# Shaping a minibinder for O-acetyl-ADP-ribose deacetylase

Our target is O-acetyl-ADP-ribose deacetylase from the Terrabacteria group.

Here is its sequence: MASVRITVFNGDITQQKVDAIVNAANQSLLGGGGVDGAIHRAAGPKLLEECRQLGGCDTGDAKITGGYNLPARWVIHTVGPVWEGGGRGEAELLAGCYRSCLALAEEYSIRTIAFPAISTGIYGYPVDQATRVAVSEVAGFLAQHKSIEQVTFVCFNHPVHQAYLTVVQELND

And here is our starting minibinder, 65 residues long: MKYDKIEKIKDENGEIVAIKVPEELKDEKFYPFDNDFGIELTLKETLKQFPDFFYYKDGYLYKKV

The site is mostly loops, including the target's glycine run from G31 to G34 and its stretch from P116 to Y123, with charged R41 on a helix. The binder meets it with a loop spanning positions 31 to 39, supported by strands, other loops and a helix. None of these binders has been made or tested, so every structure and outcome is a computed prediction.

## 1. Y3R and V65A

The model suggests that Y3R with V65A loosens binding relative to the start. Binder Y3 rests against target I122, while binder V65 only grazes target L30. Losing the aromatic contact may matter, but this candidate has no reliable pose to tell us.

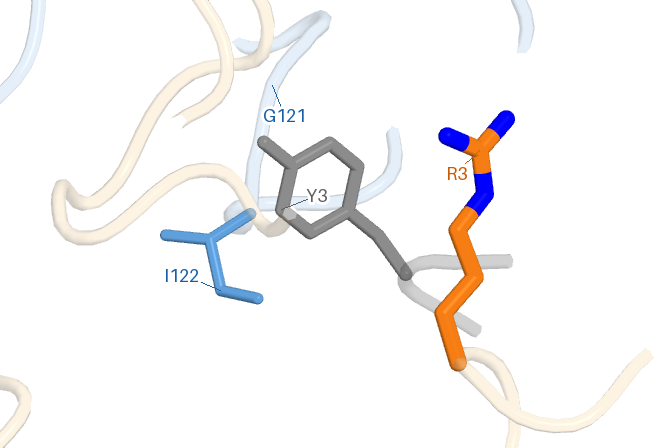
Y3R is overlaid on the earlier pose near target G121 and I122, with the old side chain gray, the new one orange and target residues blue. Here and below, any dashes link polar atoms that lie close in one sampled model; the text counts only contacts that most of the models share.

## 2. N35Q and G38S

For N35Q with G38S, the computed verdict is strongly beneficial. Binder N35 already hydrogen-bonds to the backbone of target A25. Glutamine, one methylene longer, reaches the backbone of target A24, A25 and S119 while staying against Y123. Binder G38 makes only glancing contact, whereas serine bonds to the backbone of target V35 and leans on F156.

Both loop changes plausibly satisfy exposed backbone groups, though we cannot divide the credit. Elsewhere, binder I19 gains contact with target I122, while binder D34 and F37 give up some hydrogen bonding. We carry both changes forward.

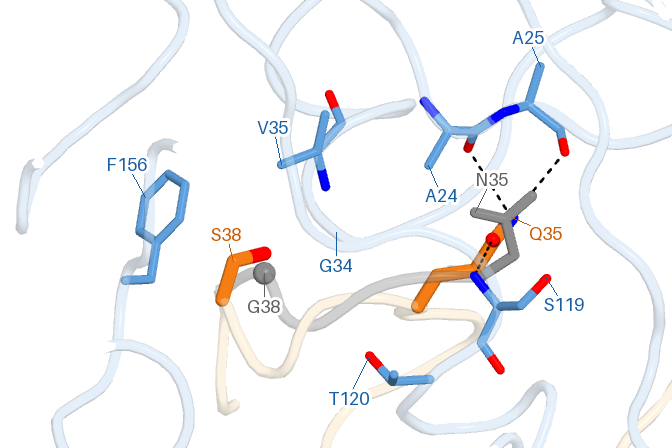
N35Q and G38S appear with target A24, A25, V35, S119 and F156.

## 3. F33H and K63N

F33H with K63N is predicted to be highly unfavorable for binding. The binder loop loses its backbone hydrogen bond from position 33 to target G33. On a binder strand, K63 hydrogen-bonds to target N26 and S28, but the shorter asparagine hardly reaches N26. Either loss could contribute, and we keep neither change.

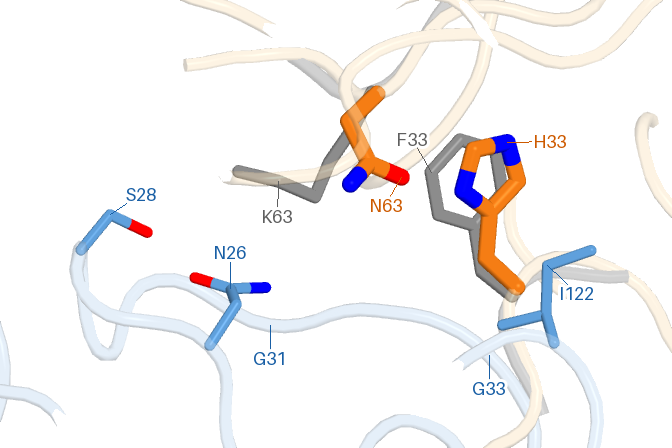
F33H and K63N are shown with target N26, S28, G33 and I122.

## 4. D34P and D36N

With D34P and D36N present, predicted binding appears greatly diminished. Binder D34 shares a backbone hydrogen bond with target I122, and binder D36 nestles against target V35 and A117. Proline restricts the backbone and removes its amide hydrogen, while asparagine removes a charge. Either might unsettle the loop, but the new contacts are uncertain.

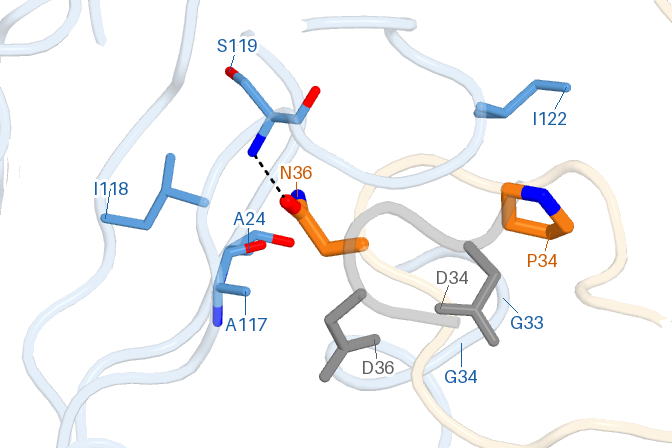
Here are D34P and D36N with target G34, A117 and I122.

## 5. D36A and F37W

Modeling suggests that D36A with F37W loosens binding sharply against the best design so far. Alanine trims the binder side chain that meets target V35 and A117. Tryptophan enlarges a ring lying against target T120, G121, N157 and V160. A cavity or crowding is conceivable, although no dependable pose emerges.

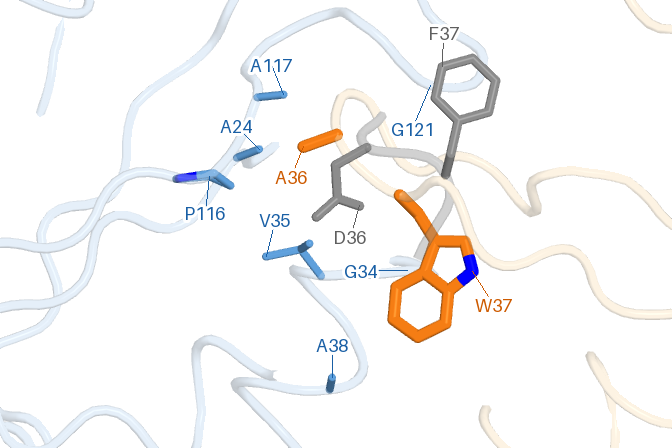
D36A and F37W are drawn with target V35, A117 and G121.

## 6. D34T and Q35H

The prediction for D34T with Q35H comes back strongly detrimental. Threonine branches close to the binder backbone that bonds to target I122. Histidine puts a rigid ring in place of the flexible amide serving target A24, A25 and S119. That geometry may be hard to reproduce, and the model cannot place this candidate with confidence.

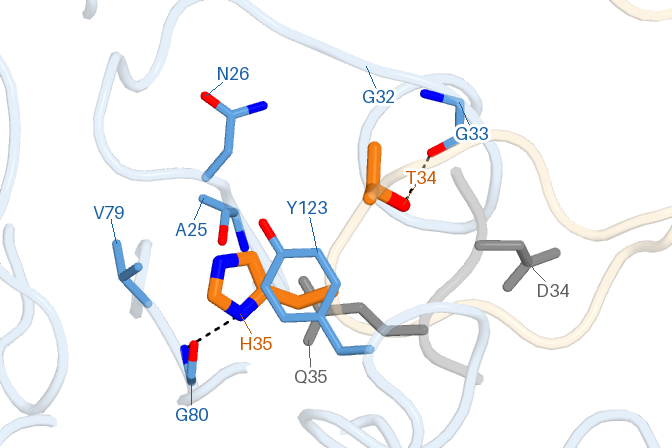
D34T and Q35H appear with target A25, N26, G33 and Y123.

## 7. K8I and E40I

K8I with E40I is expected to be very unfavorable for binding. Binder K8, on the first strand, lies along target I122 and hydrogen-bonds to its backbone, which an isoleucine side chain cannot do. Binder E40, in a loop, has no lasting target contact. That casts suspicion on K8I, but the pair gives no trustworthy pose.

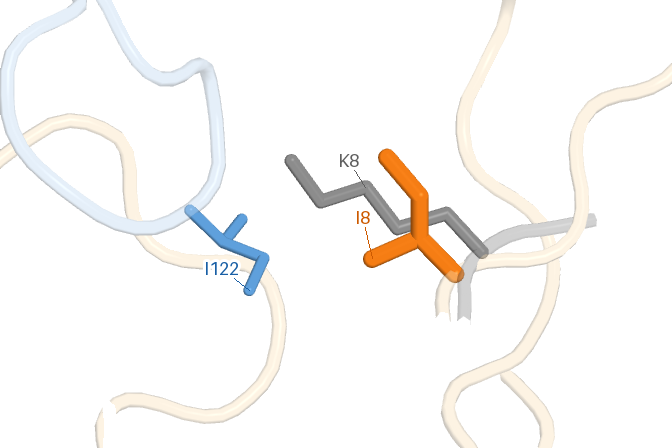
K8I is shown beside target I122.

## 8. I6L and K63L

In the presence of I6L and K63L, modeled binding appears enhanced. Binder loop position 6 loses its steady contact with target I122. Leucine at binder position 63 gives up lysine's hydrogen bonds to target N26 and S28, and merely brushes N26, G31 and G32. Binder E15 also loses its bond to target Y123. These contacts do not explain the gain, but both changes join the best design so far.

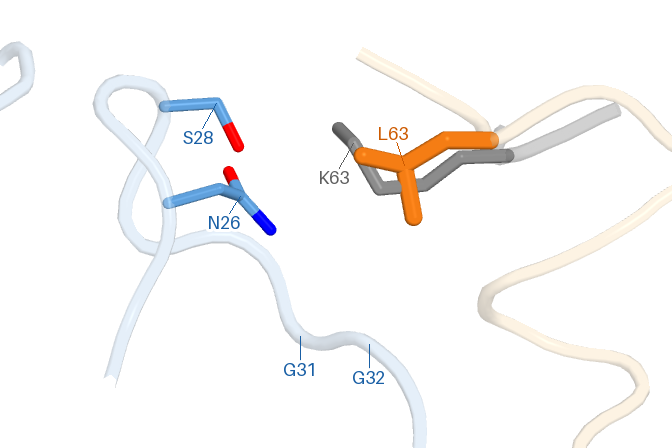
K63L is drawn with target N26, S28, G31 and G32.

## 9. K8D and D34E

The calculation suggests that K8D with D34E greatly loosens binding. Both original binder residues hydrogen-bond to the backbone of target I122. K8D shortens a side chain and reverses its charge, while D34E keeps the charge and adds length. We get no credible pose, so a disturbed hold on I122 remains an inference.

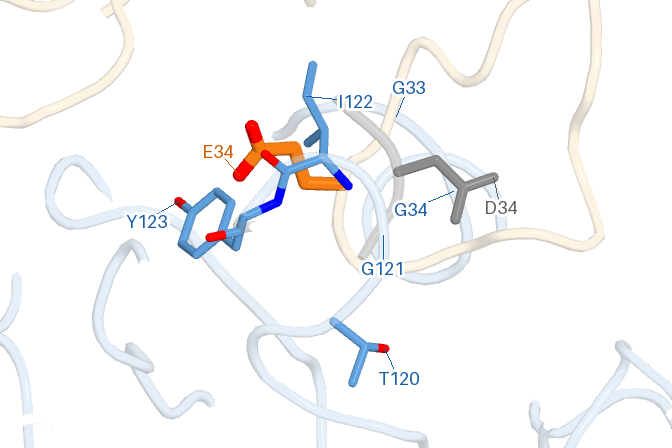
D34E is laid onto the earlier pose near target G34, G121 and I122.

## 10. F37H

For F37H alone, the computed verdict is severely detrimental. In the best design so far, binder F37 sits against target G121 and N157. Histidine is smaller and more polar, and its placement is unresolved. With just one change we can assign the loss, and infer that this spot prefers a hydrophobic ring.

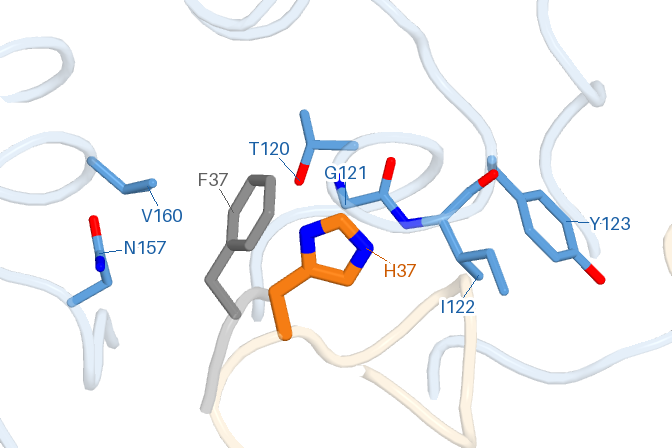
F37H is overlaid on the earlier pose with target T120, G121, N157 and V160.

## 11. D34V and Q35W

D34V with Q35W is strongly unfavorable for predicted binding. Valine puts a branched, nonpolar group where the binder's aspartate meets target G34. Tryptophan replaces the amide that bonds to target A24, A25 and S119. Such bulk probably suits this backbone-lined region poorly, though the model settles on no clear arrangement.

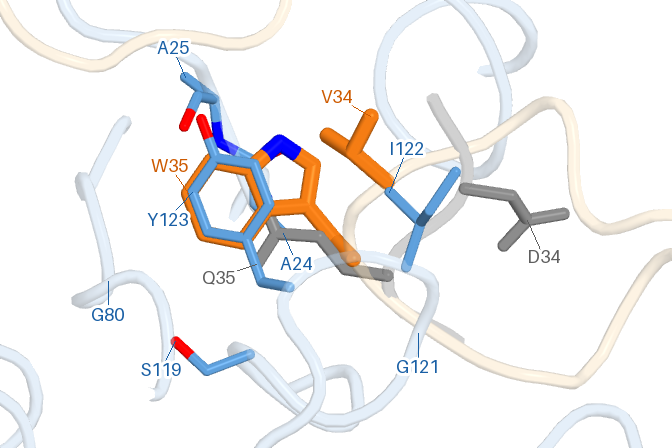
Here are D34V and Q35W with target A24, A25, S119 and I122.

## 12. K8L and P32I

With K8L and P32I in place, computed binding appears much diminished. Leucine cannot supply lysine's side-chain hydrogen bond to target I122. Binder P32 only skims target G33 and G34, but its ring may help shape the binding loop. The new pose is uncertain, and both explanations stay open.

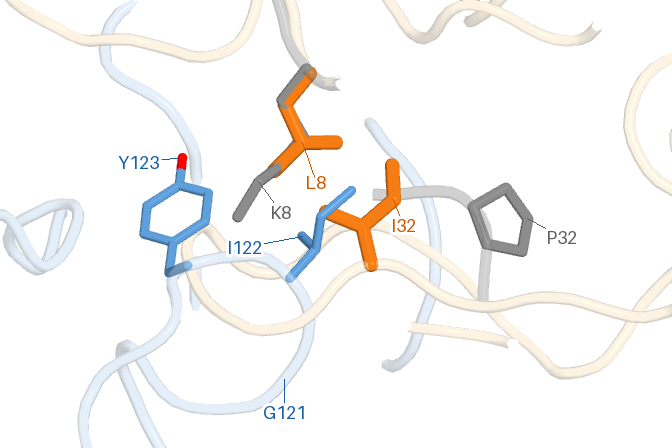
K8L and P32I are laid onto the earlier pose near target G121, I122 and Y123.

## 13. Q49E

The modeled complex suggests that Q49E tightens binding. On the binder's helix, Q49 hydrogen-bonds to target R41. Glutamate has nearly the same shape but adds a negative charge, turning that contact into a salt bridge, the likely source of the gain. Binder E15 also recovers its bond to target Y123, and binder F33 and F37 pick up contacts with target I122 and V160, respectively. We carry Q49E forward.

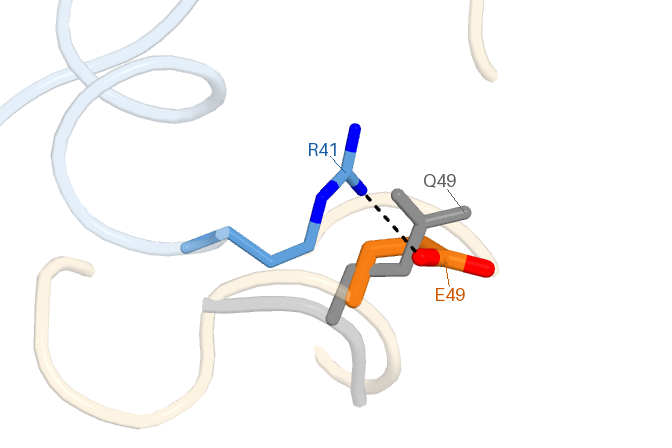
Q49E is shown with target R41.

## 14. K10I and Q35Y

For K10I with Q35Y, the predicted effect is heavily detrimental. Binder strand position 10 loses its salt bridge to target E84. Tyrosine at binder position 35 touches target A24, A25, V35, D36 and Y123, and its main chain still hydrogen-bonds, but glutamine's side-chain bonds disappear. The added surface apparently cannot make up for the polar contacts lost across the pair.

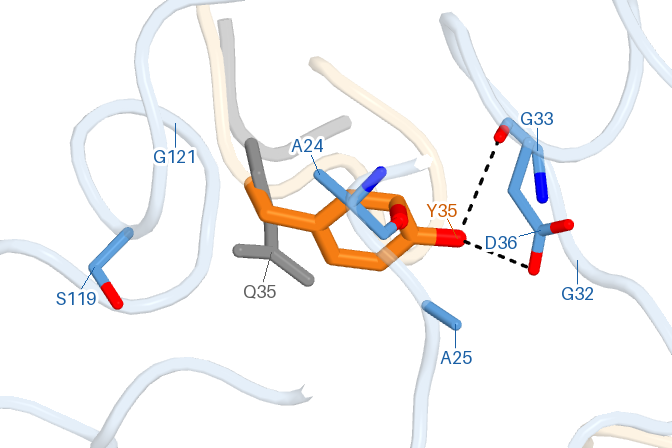
Q35Y appears with target A24, A25, D36 and S119.

## 15. I19R and F37H

I19R with F37H is predicted to be very unfavorable for binding. Arginine brings charge to a binder strand position that makes hydrophobic contact with target I122. Histidine replaces the ring against target T120, G121, N157 and V160. No firm pose results, and since F37H is already costly alone, we learn little about I19R.

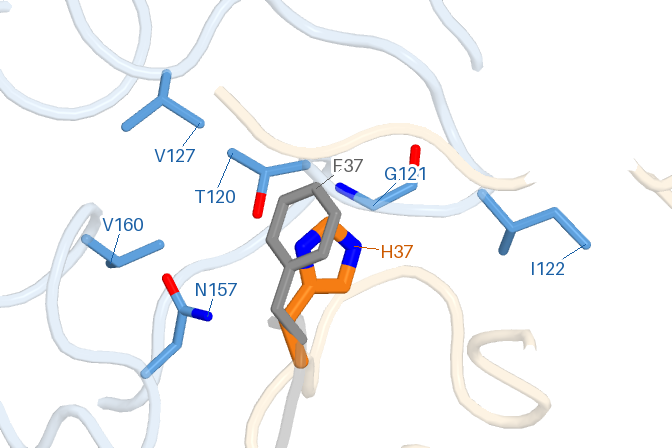
F37H is superimposed on the earlier pose near target G121, V127, N157 and V160.

## 16. K8L and F33Y

In the presence of K8L and F33Y, modeled binding appears diminished. Binder L8 still touches target I122 but lacks the hydrogen bond. Binder Y33 loses the backbone bond to target G33 and only grazes I122. Binder P32 takes up a bond to target G33, while binder E15 trades its bonds to target Q27 and Y123 for one to T59. The rearrangement seems not to compensate, and we keep neither change.

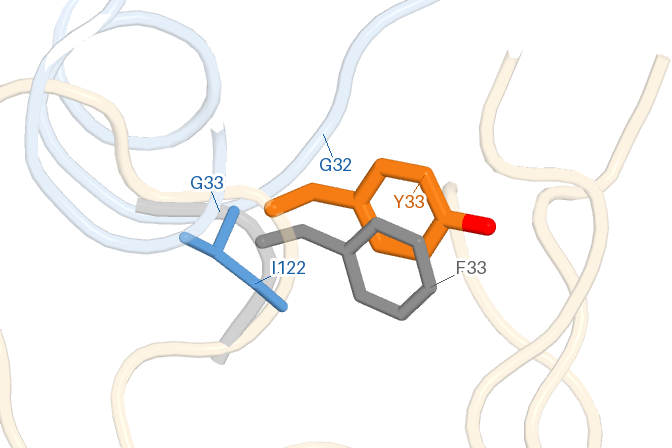
F33Y is drawn with target G32, G33 and I122.

## What this target wants

Candidate 13 is the overall best, carrying I6L, N35Q, G38S, Q49E and K63L. It is predicted to bind far better than the start, with a confidently modeled interface.

Its sequence is: MKYDKLEKIKDENGEIVAIKVPEELKDEKFYPFDQDFSIELTLKETLKEFPDFFYYKDGYLYLKV

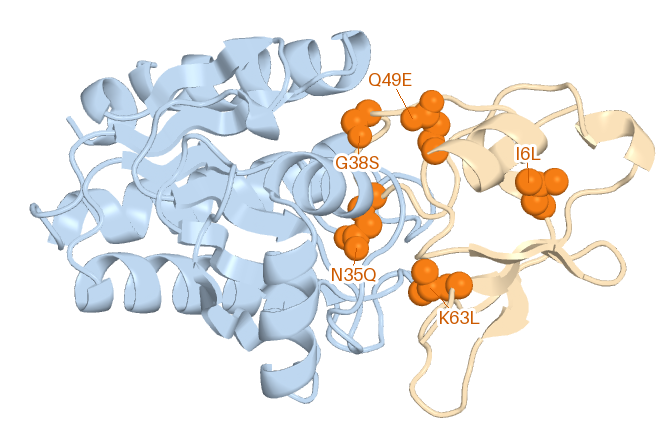
The final complex shows the target in pale blue and the binder in pale orange, with side chains that differ from the start as orange spheres.

The predictions favor a binder loop that hydrogen-bonds to the target's backbone. Glutamine at binder position 35 and serine at 38 do this, though they are only assessed together. Around them, the favored loop keeps aspartates at 34 and 36 and phenylalanines at 33 and 37, with the clearest evidence at 37.

Beyond that loop, the predictions favor complementary charges: binder E49 against target R41 and, less directly supported, binder K10 against target E84. Target I122 is met by the binder's hydrophobic I16 and I19 and by K8, a long hydrogen-bond donor. Binder F50, F53 and F54 cover the target's glycine run and adjoining helix, although no candidate varies them. The binder's leucines at 6 and 63 help as a pair, for unclear reasons.

The predictions discourage histidine at binder position 37. With the caution that paired changes demand, they also discourage rings at 35 and replacing the binder's K8, F33, D34 or D36.